# Design review: a minibinder for a Chloroflexota amidohydrolase-related protein

The target was an amidohydrolase-related domain-containing protein from a Chloroflexota bacterium, and the sequence used may represent a single domain. The site lay around its N-terminal strand, several loops and the end of a nearby helix.

Target sequence: MRKIDAFAHILPRRYLDRLDKHLETSITSRQLRYYREGVFGFNPALTDLEARWRAMDTIGEYAQVLVLAVPPLEDVGPPEVAADFARLANDEMADLVAKHPDRFVGFAAALPFNDIDASLLELDRAVDRLGALGSRCSPTCEAHQSTTPASSRSWHASKR

Starting binder, 64 residues: MRVRREQRPDRTVFFLETAKGEPYLFIVAERLGPPRNTEIIEQEDYRLVLRLANGDEVDINLGR

Computed backbone of the complex, before any changes:
């Protein structure tokens, strides 16, 4: 019997490096300090895979579903920036799942909720091409369709 | 947390919602593996535990 942690937060290295560089010029020094000290650096397992493996190995038969850690993409920047970071995050999580199938069973898509059209496109891409298990939701996500293959039904309302 | 199951011709979708019906997450069940006999074994306002047919337990914790 294996336990699967469905919300294991991660900051993939390449994503974090770009995010940190972007934030140096886009948020206040106080906000950046909060993220660097309270989020990015607080738990090395968020980014450092060796640290993550050591923590996971203490649990026994255990695997994770990856979810992108804070900040939310809509707080990262304007819609086009958030959409670029969403694509990067999802590509990096998909790559980690592909490289470590004994550790990661999948990922939930990160979506740029300040851009509805980009979110729908990225959801379809992440689920249909990258194999995402699903996605975090927002009130806007409530209007979105399920994860039907890209051909026909992904855009109708999922709620009845 | 509340679970709403939506069955479609080609897939099963779980919508995970707050007690007020606000969506937090959706999961395509077939992507967790083909869990034909998925069982809810624990359900609280911000935590859901599922047991899959192969005996694996999926722990979904939305509150921290």
């Amino acid at each position: 019997m294996r336990k699967i942690d469905a919300f294991a937060h991660i900051l993939p290295r390449r994503y974090l490096d770009r995010l940190d560089k972007h934030l140096e010029t886009s948020i206040t020094s106080r906000q950046l300090r909060y993220y660097r000290e309270g989020v990015f650096g607080f738990n090395p397992a968020l980014t450092d895979l060796e640290a993550r493996w050591r923590a996971m190995d203490t649990i026994g038969e255990y695997a994770q579903v990856l979810v992108l850690a804070v900040p939310p993409l809509e707080d990262v920047g304007p819609p086009e920036v958030a959409a670029d970071f969403a694509r990067l995050a999802n590509d990096e999580m998909a790559d980690l799942v592909a490289k470590h199938p004994d550790r990661f069973v999948g990922f939930a898509a990160a979506l740029p909720f300040n851009d509805i059209d980009a979110s729908l496109l990225e959801l379809d891409r992440a689920v249909d091409r990258l194999g995402a298990l699903g996605s975090r939701c927002s009130p806007t996500c409530e209007a979105h369709q399920s994860t039907t293959p890209a051909s026909s039904r992904s855009w109708h309302a999922s709620k009845r | 947390m509340r679970v709403r199951r939506e069955q479609r011709p080609d897939r099963t979708v779980f919508f995970l919602e707050t007690a007020k019906g606000e969506p937090y997450l959706f999961i395509v069940a077939e992507r967790l593996g083909p869990p034909r006999n998925t069982e809810i074994i624990e359900q609280e306002d911000y935590r859901l535990v599922l047991r899959l047919a192969n005996g694996d337990e999926v722990d979904i914790n939305l509150g921290r």

All structures and binding outcomes here were computed from models of the complex, and none was measured. Each design was compared with the parent sequence, meaning the best binder found up to that point. The starting binder could not be placed on the target with confidence.

## The binder's sixth strand

The first design, D56P in the binder's sixth strand, weakened predicted binding. Neither version settled into a reliable pose, so no contact could explain the decline. Proline lacks the backbone NH used in strand pairing and often distorts a strand, which may have been the cost. Asp56 was kept.

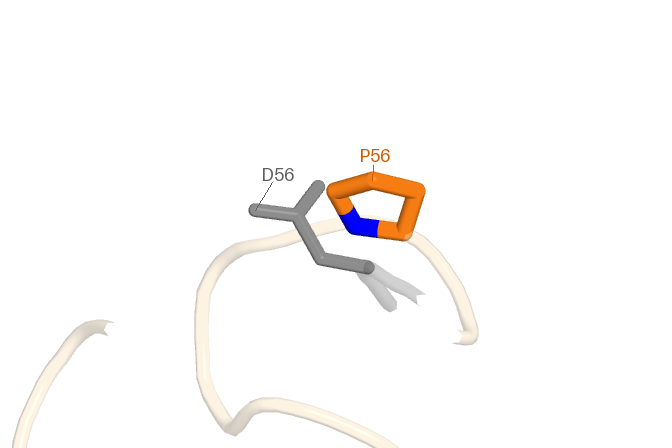
D56P, with no target residue near enough to draw; in all close-ups the old side chain is gray, the new one orange and target residues blue. Here and below, any dashes link polar atoms that lie close in one sampled model; some don't hold up in repeat predictions, and the text doesn't count them.

When D59W was introduced further along the same strand, predicted binding held about steady. Exchanging a small acid for a large aromatic side chain left the binder's placement uncertain, and the parent sequence did not change.

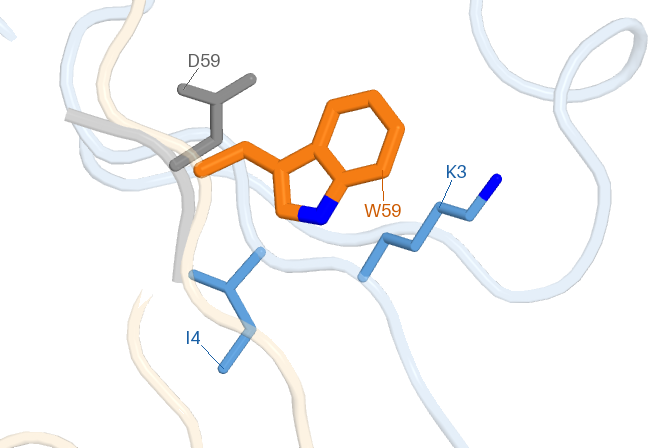
D59W beside target Lys3 and Ile4.

## Binder positions 24 to 29 and position 59

The Y24L variant, set against the parent sequence, was predicted to be a far stronger binder. The model now had a defined pose, in which Leu24, in the binder's third strand, formed a backbone-to-backbone hydrogen bond with target Cys137. Tyrosine has the same backbone groups, so that bond did not explain the preference for leucine. The smaller side chain may have helped this strand settle against the target. Y24L was carried forward.

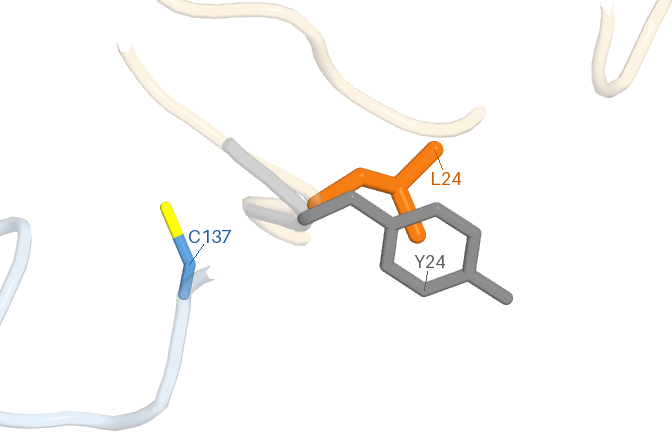
Y24L near target Cys137.

F26A, also in the third strand, looked like a large step backward in the predictions. Binder Phe26 had rested against target Leu123, Gly134, Ser135 and Cys141, with its backbone hydrogen-bonded to that of Ser135. With alanine, the complex could no longer be modeled reliably. A methyl group probably could not fill the largely nonpolar space the ring had occupied, and Phe26 stayed.

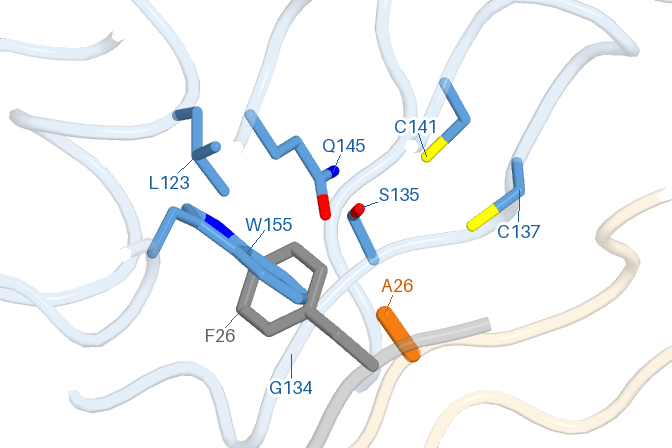
F26A among target residues including Leu123, Gly134, Ser135 and Cys141.

Taken on its own, D59W, now tried in the Leu24 background, appeared to disfavor predicted binding. Binder Asp59 had paired through its backbone with target Ile4 and Ala6. Tryptophan preserved this pairing and added contact with target Lys3, while binder Phe26 reached target Cys137. However, binder Asp56 lost contact with target Ile4, and binder Leu62 with target Phe7. The bulky ring may have unsettled the strand on either side of it, and the substitution was dropped.

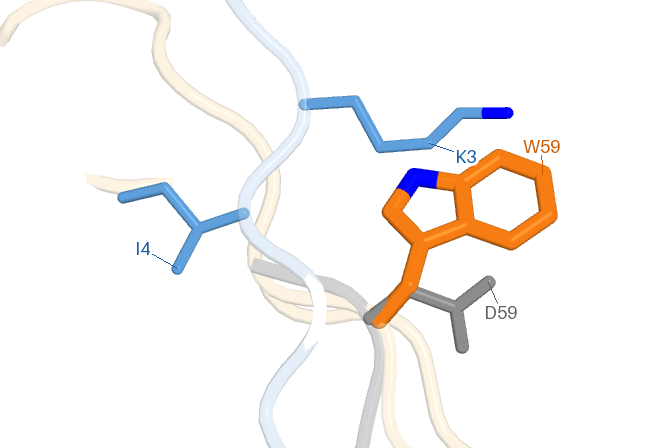
D59W in the Leu24 background, with target Lys3 and Ile4.

L25I/A29P in the binder's third strand greatly strengthened predicted binding. Leu25 had touched target Phe7. In a shifted pose, Ile25 lay against target Cys137 and Trp155 and made a backbone hydrogen bond with Ser135. Pro29 met target Leu133, whereas Ala29 had made no lasting contact.

The shift rearranged the whole strand. The backbone bond to target Cys137 passed from binder Leu24 to Pro23, Leu24 took over the contact with target Phe7, and binder Ile27 reached target Val127. Binder Arg11 gave up a salt bridge to target Asp128, and Phe26 left target Leu123. Isoleucine's β-branched side chain favors an extended backbone and proline restricts its own, so together they may have fixed a better alignment. This design could not divide the credit, and both substitutions entered the parent sequence.

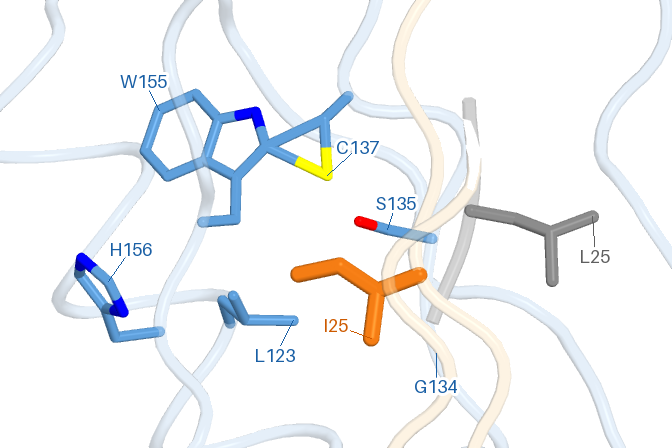
L25I with nearby target residues including Ser135, Cys137 and Trp155.

## Side chains along the third and sixth strands

When D56R/D59E was introduced into the parent sequence, predicted binding declined sharply. Binder Asp56 had formed a salt bridge with target Arg2, hydrogen-bonded to its backbone, and nestled against Arg2 and Ile4. Asp59 had supplied backbone pairing with target Ile4 and Ala6. The variant had no dependable pose. Placing a positive charge beside Arg2 was the likelier problem, although the longer acid at 59 was not tested separately. Both aspartates remained.

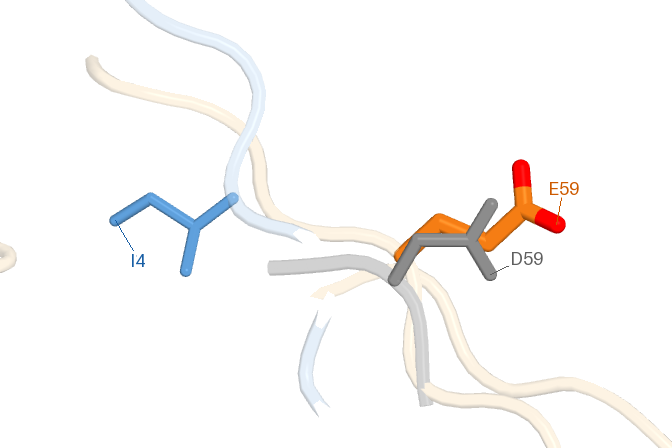
D59E beside target Ile4.

The I25V/V58L variant was predicted to be a weaker binder than the parent sequence. Val25 retained the backbone bond with target Ser135 and the contact with Cys137, but no longer reached Trp155. In the sixth strand, Leu58 touched target Ile4 as valine had, and binder Phe26 gained contact with target Val65. Valine is one carbon shorter than isoleucine, which fit the loss at Trp155, but Leu58 could also have contributed. Neither substitution was retained.

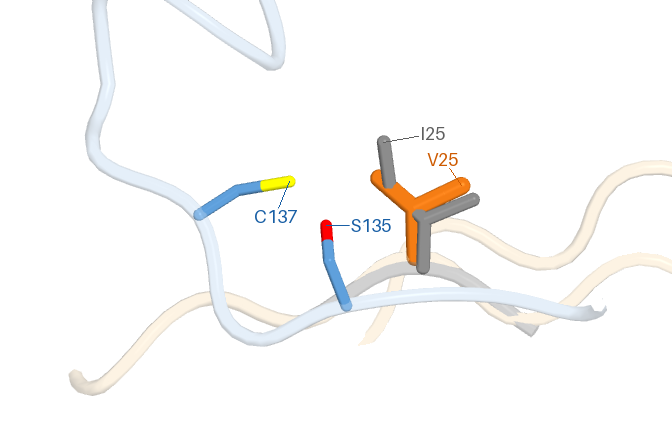
I25V with target Ser135 and Cys137.

F15W/F26Y looked like a major setback for predicted binding. Binder Phe15, in the second strand, had made no persistent contact, and Phe26 by now only grazed target Ala6, Val65 and Leu133. Even so, the model could not position the variant confidently. Those sparse contacts did not account for the size of the effect. A hydroxyl in nonpolar surroundings or a larger ring at 15 might have disturbed the fit, and the pair was discarded.

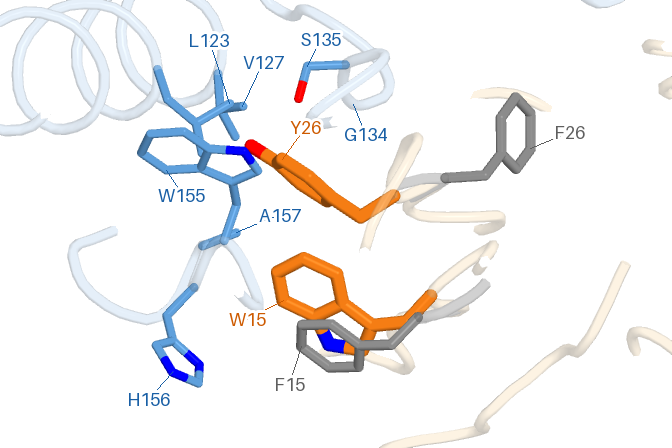
F15W/F26Y with target residues including Leu123, Val127, Trp155 and His156.

Taken as a pair, D56Y/E57Q in the sixth strand appeared to disfavor binding in the model. Tyr56 still lay against target Arg2 and Ile4, but lacked the aspartate's salt bridge and hydrogen bond to Arg2. Gln57 preserved the glutamate's backbone pairing with Arg2 and Ile4 and added contact with target Met1, while binder Arg8 reached target Thr148. These gains apparently did not offset the removal of negative charge near the target's basic N-terminus. The parent sequence stood.

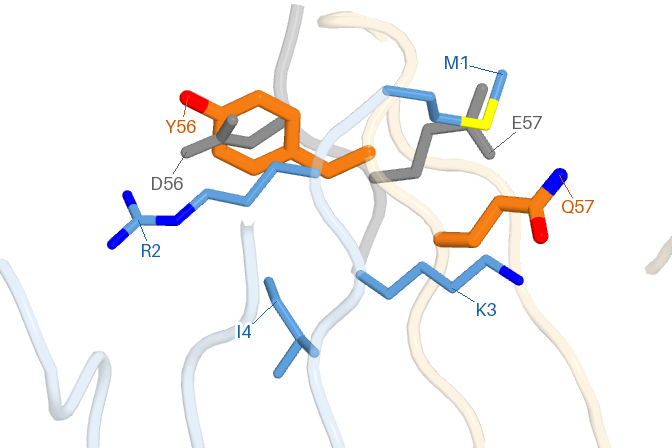
D56Y/E57Q along target Met1, Arg2, Lys3 and Ile4.

F26Y/L52A in the binder severely weakened predicted binding. Tyr26 rested on target Leu133, in place of phenylalanine's light contacts with Ala6, Val65 and Leu133. In the fifth strand, Leu52 had brushed target Ile4, and alanine lost that contact. Binder Leu32 gained one with target Val105. Such small changes explained little. Both designs containing Tyr26 fared badly, which cast suspicion on the hydroxyl, but trimming Leu52 might equally have loosened the binder's own fold. Neither change was kept.

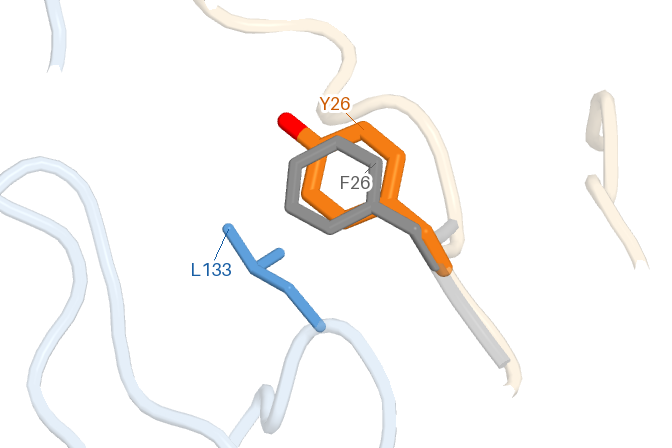
F26Y beside target Leu133.

## The third strand and surrounding positions

When I25L was introduced into the parent sequence, predicted binding fell steeply. The pose shifted, and Leu25 merely touched target Ser135, without isoleucine's backbone bond to it or its contacts with Cys137 and Trp155. Binder Leu24 left target Phe7, and binder Arg31 lost its hydrogen bond to the backbone of target Val105. Binder Leu32 moved against target Val105 and Leu133. This reversion isolated position 25 and showed that isoleucine mattered with Pro29 present. Since the two side chains are isomers, the branch position was probably decisive. Ile25 stayed.

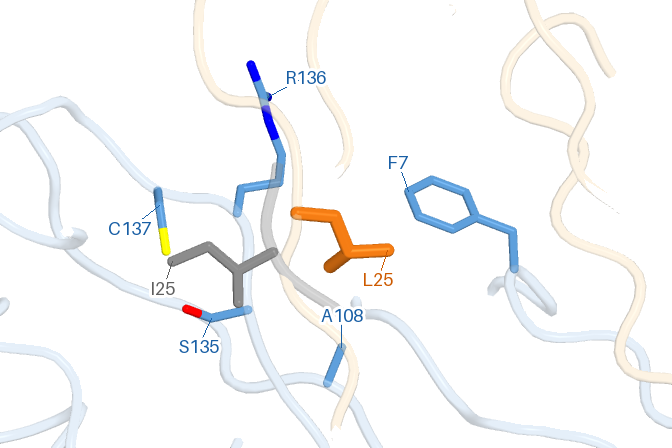
I25L with target residues including Phe7, Ser135 and Cys137.

The T18D/L24Y variant was predicted to bind about as well as the parent sequence. Binder position 18, in the second strand, stayed off the target as either residue. Tyr24 maintained leucine's contact with target Phe7 and also reached Arg136. The earlier advantage of leucine therefore seemed to depend on context: with Ile25 and Pro29 in place, tyrosine was tolerated, at least alongside Asp18. The parent sequence was unchanged.

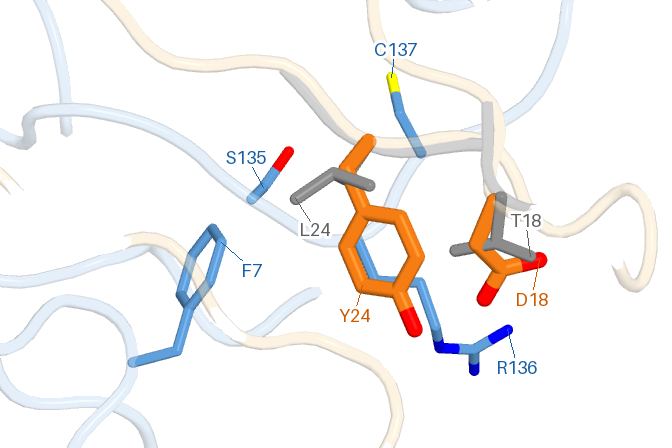
T18D/L24Y with target Phe7, Ser135, Arg136 and Cys137.

F15M/P29V came out as a large step backward in the model. Binder residue 15 remained out of steady contact, and Val29 lost proline's contact with target Leu133. The pose slid toward its earlier arrangement, restoring the bond from binder Leu24 to target Cys137 and the salt bridge from binder Arg11 to target Asp128. Binder Phe26 met target Gly134, while Pro23 and Ile25 lost their backbone bonds and Leu24 left target Phe7. This suggested that Pro29 helped hold the alignment, though an effect of Met15 could not be excluded. The pair was not adopted.

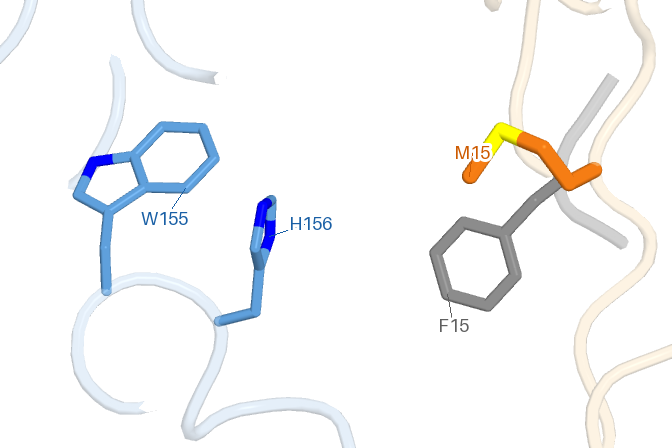
F15M near target Trp155 and His156.

By itself, F26N appeared to strongly disfavor predicted binding. Phe26 had only skimmed target Ala6, Val65 and Leu133, yet asparagine left the complex without a trustworthy pose. Together with the alanine and tyrosine designs, this suggested a need for a large, wholly nonpolar side chain, perhaps to support the binder's strand as much as to touch the target. Phe26 was retained.

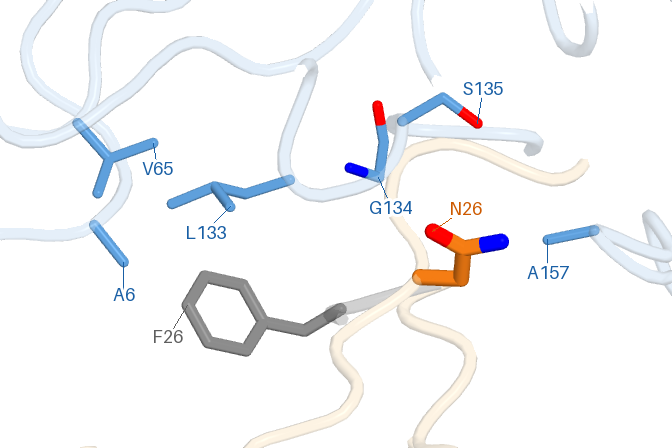
F26N among target residues including Ala6, Val65 and Leu133.

P23L/D56I in the binder greatly weakened predicted binding. Pro23, in the third strand, had lain against target Cys137, Ser138 and Pro139 and made a backbone bond with Cys137. Leu23 kept only a nonbonded contact with Cys137. Ile56 touched target Ile4 but lost all of the aspartate's interactions with Arg2. As the pose shifted, binder Leu24 moved from target Phe7 to Leu123, Gly134 and Ser135, and Ile25 lost its hold on Ser135 and Cys137. With both strands disturbed, neither substitution could be singled out, and both were dropped.

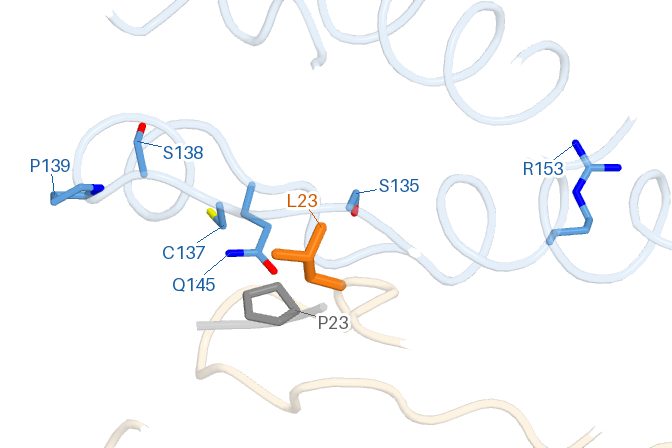
P23L with target residues including Cys137, Ser138 and Pro139.

When P23M was introduced alone, predicted binding held roughly steady. Met23 touched target Cys137 and Gln145, without proline's backbone bond or its contacts with Ser138 and Pro139. The pose shifted, again separating binder Leu24 from target Phe7 and Ile25 from target Ser135 and Cys137. New contacts may have compensated: binder Phe15, Leu24 and Phe26 met target His156, Gly134 and Phe7, respectively. Similar losses being tolerated here hinted that Ile56 had contributed to the previous decline. Pro23 remained in the parent sequence.

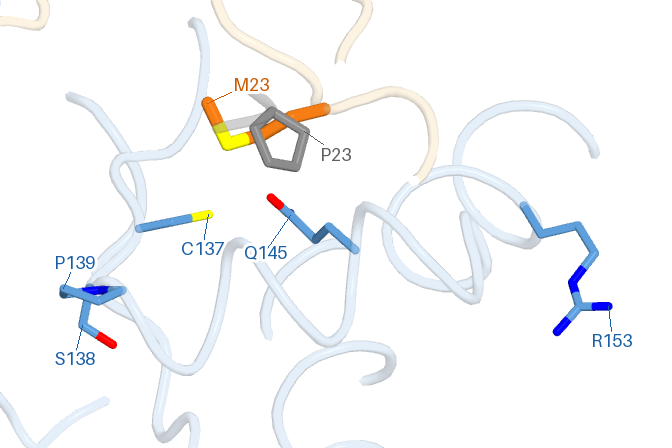
P23M with target residues including Cys137, Pro139 and Gln145.

The F15N/D56W variant was predicted to be a weaker binder than the parent sequence. Binder position 15 again made no lasting contact. Trp56 spread across target Arg2, Lys3, Ile4, Tyr62 and Ala63, but gave up the salt bridge and hydrogen bond to Arg2. Broader coverage seemingly could not replace the charge pairing, although Asn15 might also have affected the binder's fold. Neither substitution was carried forward.

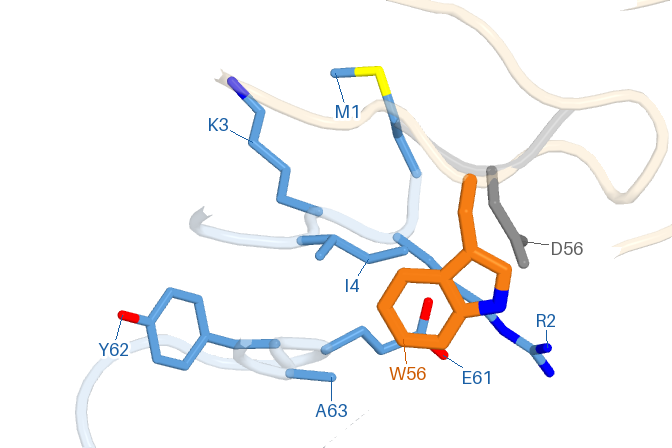
D56W with target residues including Arg2, Lys3, Ile4, Tyr62 and Ala63.

## The interface as a whole

The best design overall carried Y24L/L25I/A29P. It was predicted to bind far better than the starting sequence, with a confidently modeled interface.

Final binder sequence: MRVRREQRPDRTVFFLETAKGEPLIFIVPERLGPPRNTEIIEQEDYRLVLRLANGDEVDINLGR

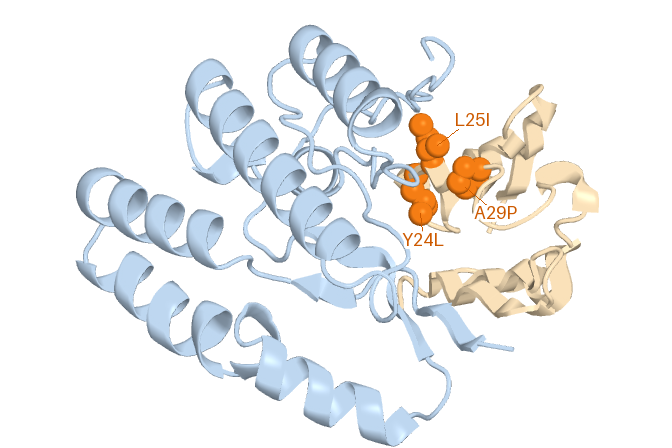
The final complex, with the target in pale blue, the binder in pale orange and side chains that differ from the start as orange spheres.

The predictions favored a binder that paired backbones with two stretches of the target. Along target Leu133 to Cys137, binder Pro23, Ile25 and Ile27 supplied the hydrogen bonds, with Arg31 bonding to the backbones of target Val105 and Gly131 nearby. The side chains favored on this strand were nonpolar: Ile25 against target Cys137 and Trp155, Ile27 against Val127 and Leu133, and probably Pro29 against Leu133. Phe26 was preferred despite its light contact. Positions 23 and 24 were more forgiving, accepting methionine and tyrosine, respectively, without a predicted gain.

Along the target's N-terminal strand, binder Glu57 and Asp59 paired with the backbones of Arg2, Ile4 and Ala6, while binder Val58, Ile60 and Leu62 gave nonpolar cover to target Ile4, Ala6 and Phe7. The models favored an acid at binder position 56, facing target Arg2. Every design that replaced it was predicted to be worse, though most carried a second substitution.

The predictions argued against leucine or valine at 25, small or polar residues at 26, neutral or positive residues at 56, and tryptophan at 59. Added bulk that touched more of the target brought no predicted benefit in the designs tried.